Mutating a nanobody against ribonuclease VapC

The target is ribonuclease VapC from the Microgenomates group: MPTTFKVFIDTNVFVAIKDGQDSTHNEANSLLDKLNSKKAKFYTSSDIIGETLTVISKKLGKPAATDFLSEIHTYAKEIFIDRYLHKESRDLFRRVKSKNISFIDCSSAVAMRRNKIKIIFSFDRDFKKLGVNLAADVF

The starting nanobody, numbered sequentially along its chain, is: QLQLVESGGGLVQAGGSMRLSCAASGFFSNLPMGWHRQAPGKQRELVAKIQGGSTDYDDSVKGRFTISRDNTKNTVYLQMNSLKVEDTAVYYCAAEVNGYDGDAEYWGQGTQVTVSS

The two are predicted to dock like this:
């Protein structure tokens, strides 16, 4: 029995796939095509959605952010960062030594672990320090 | 929300050429996309599909039709050459979404292509 191919999507990917001037635009869309062909099931989190709305609204305008909000649940399952995941995220953040790993990176890694998701679609290579695999390295 | 709008259809003589366009809108518009056609009294059939750089064609159009994508315009094209009367149909643009709760397809309203002898 094949297992579900689960992939967590990070903020910088949502920005990259929409913003044609983003330096990772073509790479993001190419990898998205590969993941779709493999029938990946996409996940994200309430923290990532919130961050994406903020970044997209400022960078690309409110209409683009509103489109993201209305469409995201068709494409990905939202993992809500409840008080238990939030506490686990703070504990991880306290342990991580690198200043380049944000709190939201920690909450992403914790949400992935809770949901047995091993692959993250992100251009932030620091996620490897959190014990998850980048989607780009899998292909 | 995702919307697909076809254009470029019309009347053309057999042996001629025509280019169809499908403009995609919405946040998640870079999806597997394709062209289907439905002749009068027939079932809708896949004509061509594009995903990333990979293309796939129905045997009846190979060598005559070319599907391509312009990511800067979020537009997929179908270049139709050496048109035959049997290519007469309504051509529909479609996109596939690999959703969490199941796959879905989005469709345009169609554009008529009529090939006259």
């Amino acid at each position: 029995m094949p297992t579900t191919f689960k992939v967590f999507i990070d903020t910088n990917v949502f920005v990259a796939i929409k913003d044609g001037q983003d330096s990772t635009h073509n790479e993001a869309n190419s990898l998205l095509d590969k993941l779709n062909s493999k029938k990946a099931k996409f996940y994200t989190s309430s923290d990532i959605i919130g961050e994406t709305l903020t970044v997209i609204s400022k960078k690309l305008g409110k209409p683009a952010a509103t489109d993201f909000l209305s469409e995201i649940h068709t494409y990905a399952k939202e993992i809500f960062i409840d008080r238990y995941l939030h506490k686990e995220s703070r504990d991880l953040f306290r342990r991580v030594k690198s200043k380049n790993i944000s709190f939201i990176d920690c909450s992403s890694a914790v949400a992935m672990r809770r949901n047995k998701i091993k692959i993250i679609f992100s251009f932030d290579r620091d996620f490897k320090k959190l014990g998850v695999n980048l989607a780009a390295d899998v292909f | 929300q995702l919307q697909l709008v076809e254009s470029g259809g019309g009347l053309v003589q057999a042996g001629g050429s025509m280019r169809l366009s499908c403009a995609a809108s919405g946040f998640f518009s870079n999806l597997p996309m394709g062209w289907h056609r439905q002749a009068p009294g027939k079932q809708r059939e896949l004509v061509a599909k594009i995903q990333g750089g990979s293309t796939d064609y129905d045997d009846s159009v190979k060598g005559r039709f070319t599907i391509s994508r312009d990511n800067t315009k979020n537009t997929v094209y179908l270049q139709m050459n050496s048109l035959k009367v049997e290519d007469t149909a309504v051509y529909y643009c479609a996109a596939e979404v690999n959703g969490y709760d199941g796959d879905a397809e989005y469709w345009g309203q169609g554009t008529q292509v009529t090939v006259s002898s």

All structures here are predictions, and every effect on binding is computed from them rather than measured.

The first candidate carries Y100D in the nanobody's CDR3 loop. The starting design, our initial reference, cannot be placed reliably on the target, so the tyrosine has no known partners. The variant's predicted affinity is roughly maintained. D100 rests against target H73 and K77, pairs its backbone with that of H73, and hydrogen-bonds to the backbone of E78. An acid beside a lysine is reasonable chemistry, but these contacts bring no clear advantage, and the mutation is not kept.

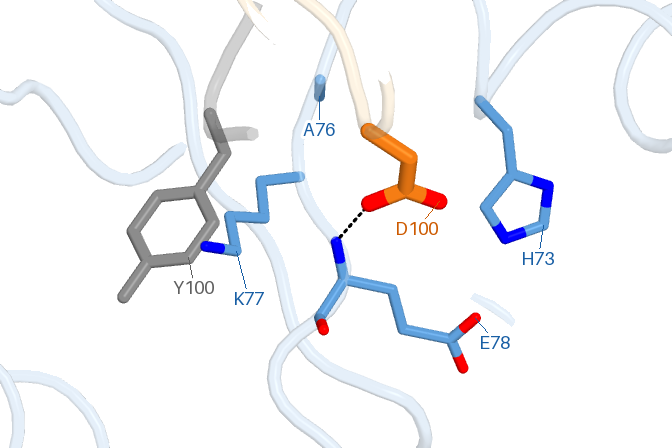
Y100D near target H73, A76, K77 and E78, with the old binder overlaid on the new pose, the old side chain gray, the new one orange and target residues blue. Throughout, dashed lines are the polar contacts of just the one model drawn; only those that persist from model to model count as bonds in the text.

The next candidate combines G26R and F28A in CDR1, again at positions with no assignable contacts. This pair is probably a looser binder than the reference in the model, and its placement remains uncertain. Losing a flexible glycine or a large hydrophobic ring could each be costly, but no contacts explain the result.

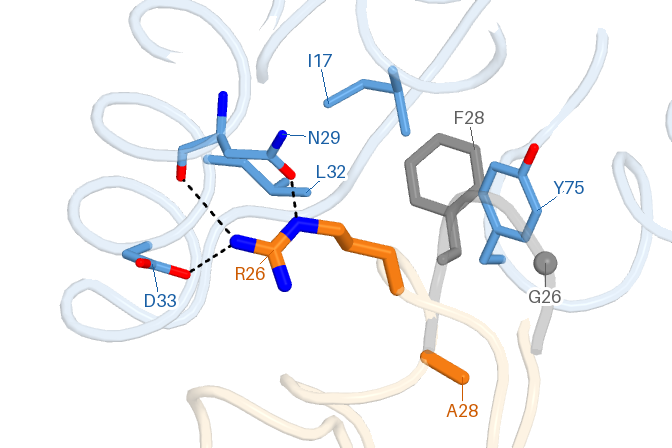
G26R and F28A near target I17, N29, L32, D33 and Y75, with the old binder overlaid on the new pose.

V97N replaces a branched hydrophobic residue in CDR3, whose partners are likewise unknown, with a small amide. The takeaway for V97N is that predicted binding improves. The nanobody now adopts a defined pose, with N97 against target T74. That contact alone hardly explains the gain; asparagine may also favor a loop shape that fits this surface. V97N is carried forward in the new reference.

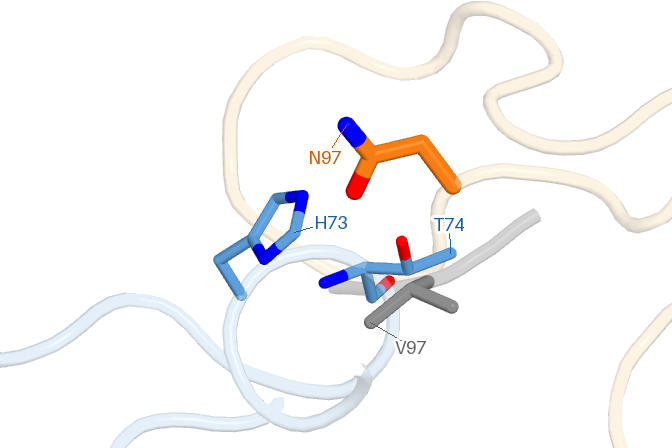
V97N beside target H73 and T74, with the old binder overlaid on the new pose.

Now consider L31I in CDR1 with N97V and N98R in CDR3. In the reference, L31 touches target Y75 and N97 touches T74, while N98 lies against target F42 and Y75 and forms backbone-to-backbone hydrogen bonds with F42 and T74. With these mutations, computed binding goes down, and the pose becomes unreliable. Undoing the helpful V97N is a likely contributor, although the other two mutations may share the blame.

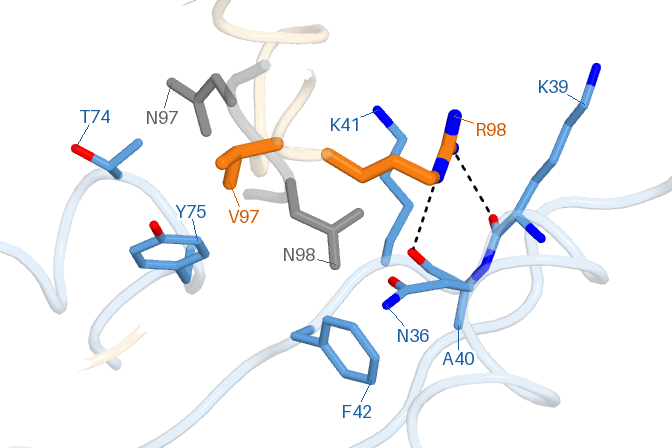
N97V and N98R among target N36, K39, F42, T74 and Y75.

Another candidate alters all three loops, with F27N in CDR1, Q51R in CDR2 and N98D in CDR3. F27 sits among target K18, I56, D67 and F68, its backbone hydrogen-bonded to E71. Q51 meets target N36 and K39, and N98 holds target F42, T74 and Y75. For this variant, modelled binding probably deteriorates sharply, and no dependable pose emerges. A small amide is plausibly a poor substitute for a ring covering nonpolar surface, and a charge at 98 may be awkward beside aromatic residues, but neither effect is isolated.

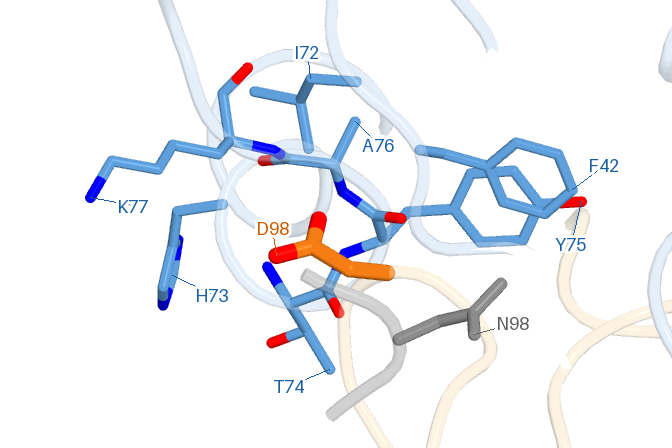
N98D overlaid on the reference pose, near target F42, T74, Y75 and K77.

F28I in CDR1 is next tried with Y100R and Y106R in CDR3. F28 nestles among target F14, F68, E71, I72 and Y75, and its backbone also bonds to E71. Y100 leans on target K77, while Y106 touches target T74 and hydrogen-bonds to the backbone of S70. The variant's predicted affinity decreases greatly, with no trustworthy placement. Isoleucine is hydrophobic but smaller than phenylalanine and not flat, so it may fill this aromatic pocket poorly. Exchanging two tyrosines for positive charges could add to the loss.

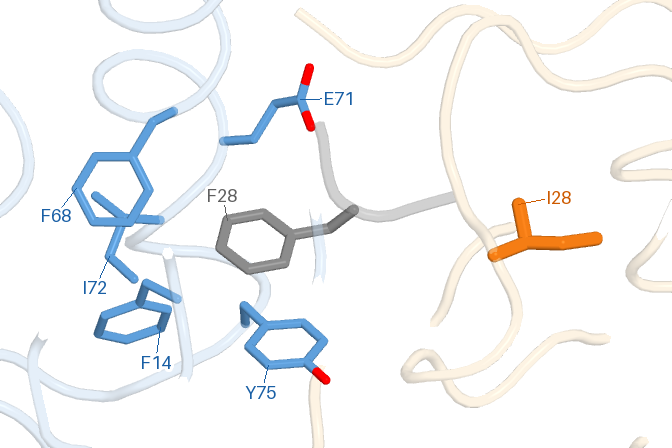
F28I overlaid on the reference pose, among target F14, F68, E71, I72 and Y75.

The following candidate joins F27Q to the CDR3 mutations E96A and G99Y. F27 covers the target patch around I56 and F68, whereas E96 only grazes target T74, and G99 brushes target F42 and the stretch from T74 to K77. The prediction flags this set as probably far looser than the reference. Its position on the target is unresolved. Glutamine again puts a polar group where the ring was, and a tyrosine at 99 may crowd the target or distort a turn that needs glycine.

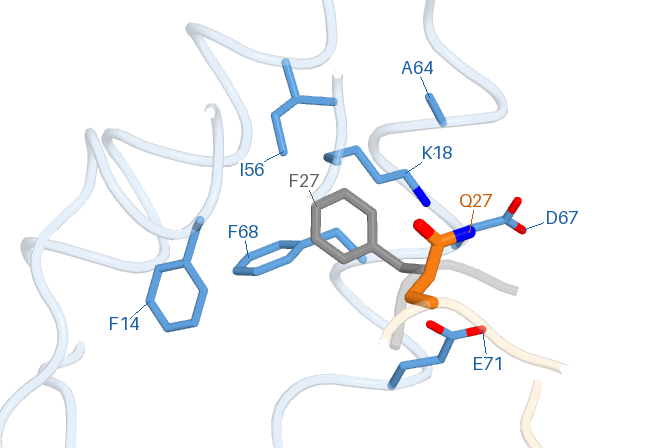
F27Q among target F14, K18, I56, A64, D67, F68 and E71.

F27Y, F28L and Y100L all keep substantial nonpolar side chains. The two original phenylalanines share target F68 and E71, and Y100 touches target K77. The takeaway here is that computed binding deteriorates severely, leaving no reliable contacts to inspect. The sites for 27 and 28 may demand a particular shape as well as hydrophobicity, so that an added hydroxyl or a missing ring matters. Because the mutations come together, that remains an inference.

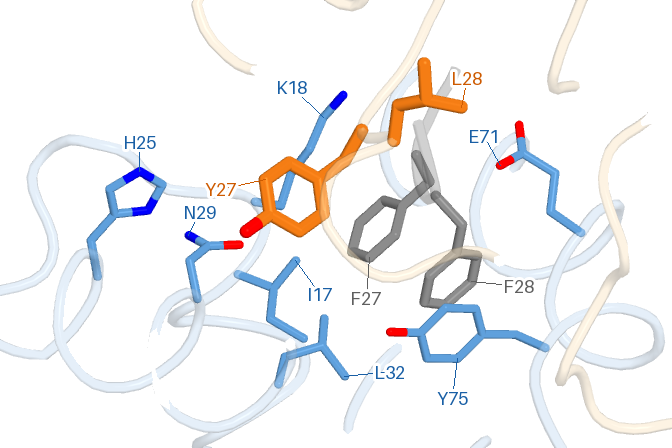
F27Y and F28L overlaid on the reference pose, near target I17, K18, L32, E71 and Y75.

Still working from the V97N reference, the next candidate adds S29T in CDR1 and Q51R and S54L in CDR2. S29 has no consistent partner, Q51 lies against target N36 and K39, and S54 just reaches target S37. With this trio, predicted binding rises far above the reference. T29 still makes no lasting contact, R51 keeps the glutamine's partners, and L54 settles against S37, presumably through its greater reach. CDR1 also gains contacts: F27 and F28 both meet target I17, and N30 meets target L32. The nanobody seems to seat more closely, though no single mutation can take the credit. All three enter the reference. Q51R is therefore acceptable in this company, which points toward F27N or N98D as the cause of the earlier loss.

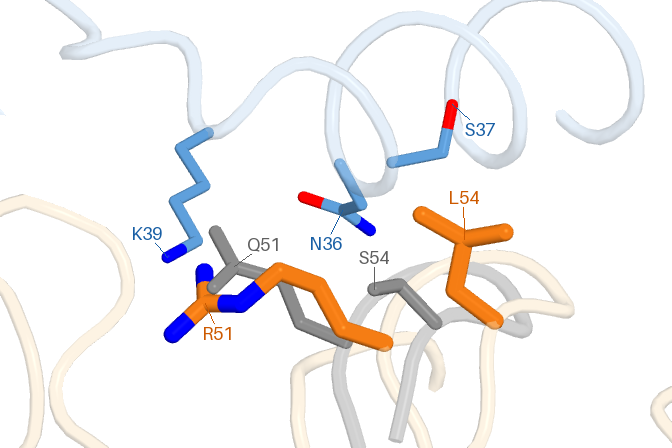
Q51R and S54L beside target N36, S37 and K39.

A further candidate makes two reversions, R51Q and N97V, along with N98Q. R51 currently touches target N36 and K39, and N97 touches T74. N98 hydrogen-bonds to target N36 and rests on F42 and Y75. For this variant, modelled binding probably deteriorates. Q51 only skims target N36 and S37, V97 contacts T74 and Y75, and Q98 moves to K39 and the backbone of A40. Binder N30 gains a hydrogen bond to target N29, but the backbones of binder Q1, L2 and N30 lose theirs to target D67, E71 and N36, respectively. The mutations appear to shift the whole interface, at a cost that the new contacts do not repay.

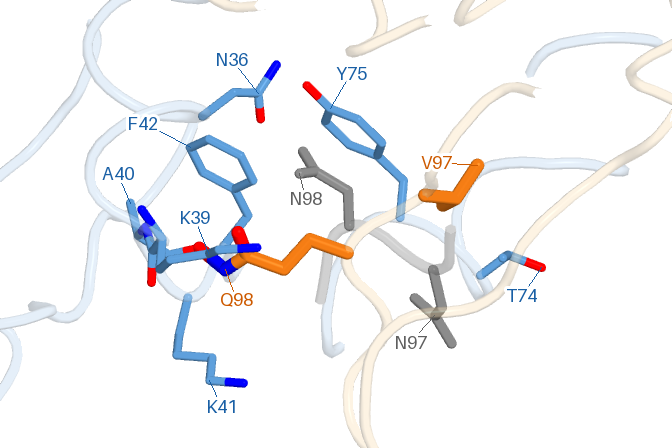
N97V and N98Q among target N36, K39, A40, F42, T74 and Y75.

Next come F27P, L31S and Y100V. F27 now contacts target I17, K18, I56, D67 and F68 and retains its backbone bond to E71. L31 touches target Y75, and Y100 now touches target K41. The variant's expected affinity decreases steeply, and the model finds no settled pose. Proline has neither an aromatic ring nor a backbone NH to offer E71, so it could remove both kinds of interaction. Serine at 31 may also give up nonpolar contact with Y75.

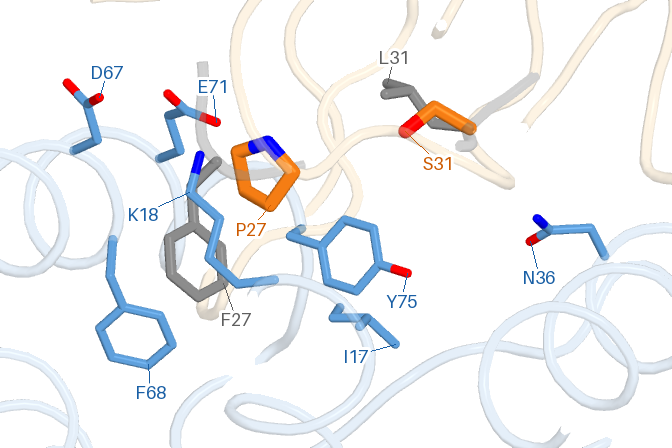
F27P and L31S overlaid on the reference pose, near target I17, K18, D67, F68, E71 and Y75.

N30L changes CDR1 alone. The asparagine touches target L32, hydrogen-bonds to D33 and uses its backbone to bond with N36. This candidate is flagged as probably much looser than the reference in the prediction, with no dependable placement. Leucine is similar in size and might suit L32, but its side chain cannot hydrogen-bond. The likely lesson is that target D33 needs a polar partner here.

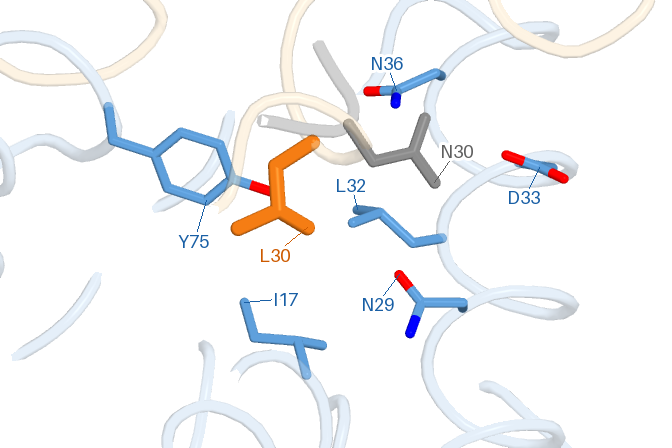
N30L overlaid on the reference pose, near target N29, L32, D33 and N36.

Y100R and E105S together make CDR3 more positive. Beforehand, Y100 rests on target K41 and E105 on target T74. The takeaway for this pair is that predicted binding improves. Both contacts actually become lighter, with R100 only grazing K41 and S105 only grazing T74, so they do not explain the gain. Altered charge or a more comfortable loop shape might contribute. Both mutations are carried into the reference.

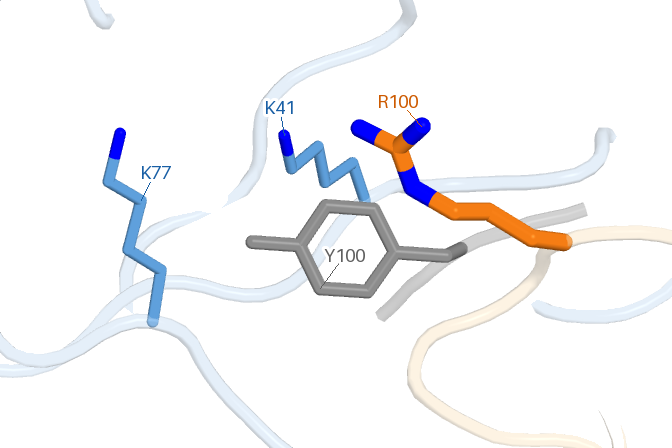
Y100R near target K41 and K77.

G26P alters the CDR1 glycine just before the two phenylalanines, whose own backbone at position 26 hydrogen-bonds to target K18. With G26P on the binder, computed binding drops far below the reference, and the pose is no longer well defined. Glycine permits backbone angles that proline forbids, so the mutation may prevent the loop from presenting F27 and F28 to their sites.

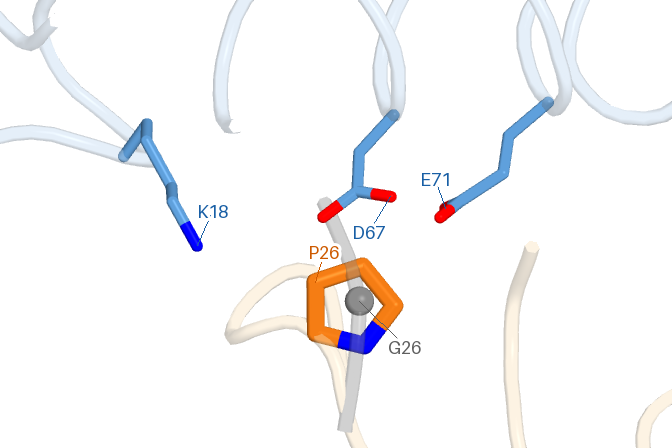
G26P overlaid on the reference pose, near target K18, D67 and E71.

N98R is then paired with the reversion S105E. In the reference, N98 rests against target Y75, and S105 lightly brushes target T74. For this variant, modelled binding probably deteriorates. R98 nevertheless hydrogen-bonds to target N36 and the backbone of A40, lies against F42 and Y75, and pairs its backbone with that of T74. E105 has no consistent partner, and binder L2 loses its packing against target E71. That distant loss, the restored acid or the cost of confining a long arginine may outweigh the added contacts. Neither mutation is kept.

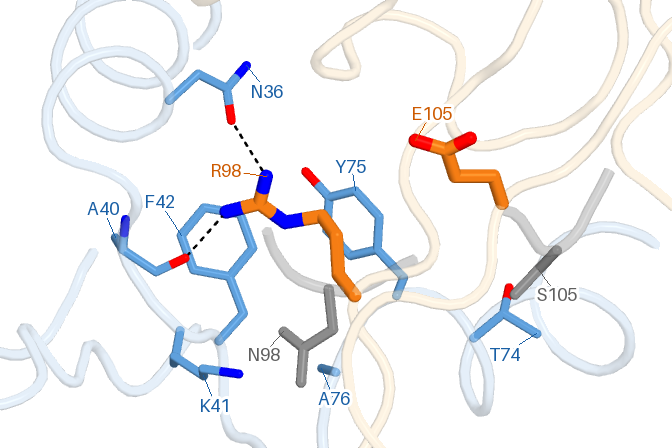
N98R and S105E among target N36, A40, F42, T74 and Y75.

The best design overall carries S29T, Q51R, S54L, V97N, Y100R and E105S. It is predicted to bind far better than the start, with moderate confidence in the modelled interface.

Its sequence is: QLQLVESGGGLVQAGGSMRLSCAASGFFTNLPMGWHRQAPGKQRELVAKIRGGLTDYDDSVKGRFTISRDNTKNTVYLQMNSLKVEDTAVYYCAAENNGRDGDASYWGQGTQVTVSS

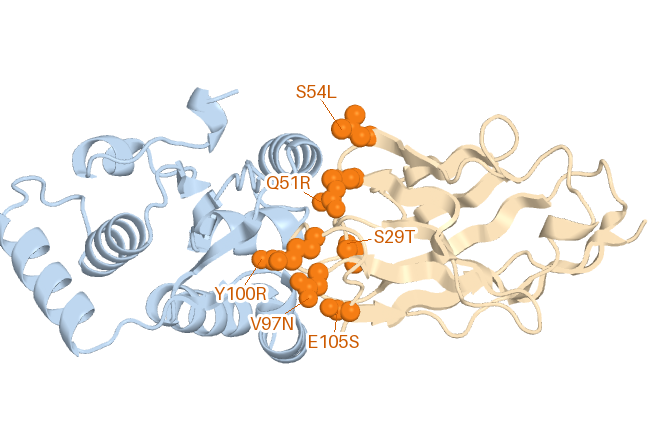
The whole final complex, with the target pale blue, the binder pale orange and side chains that differ from the start as orange spheres.

The predictions favor a binder anchored by CDR1. Phenylalanine at 27 covers target K18, I56, D67 and F68, and phenylalanine at 28 fills the site formed by target F14, I17, F68, I72 and Y75, while both backbones bond to target E71. Every candidate that replaces either ring fares worse, although each also carries other mutations. Single mutations support a flexible glycine at 26 and a hydrogen-bonding asparagine at 30, facing target D33. Binder L31 and P32 add packing against target Y75 and N36, and the backbones of framework residues Q1 and L2 bond to target D67 and E71.

Around that anchor, the predictions favor small amides at 97 and 98 against target T74 and Y75, with binder Y106 also hydrogen-bonding to T74. In CDR2 they favor the long side chains of R51 and L54 along target N36, S37 and K39, as a set with T29. R100 and S105 are likewise favored as a pair, despite little direct contact. The changes to avoid are proline at 26, replacement of either phenylalanine, leucine at 30 and a return to valine at 97. Longer or charged residues at 98 also deserve caution, since they appear only in candidates predicted to bind less well, even when they add contacts.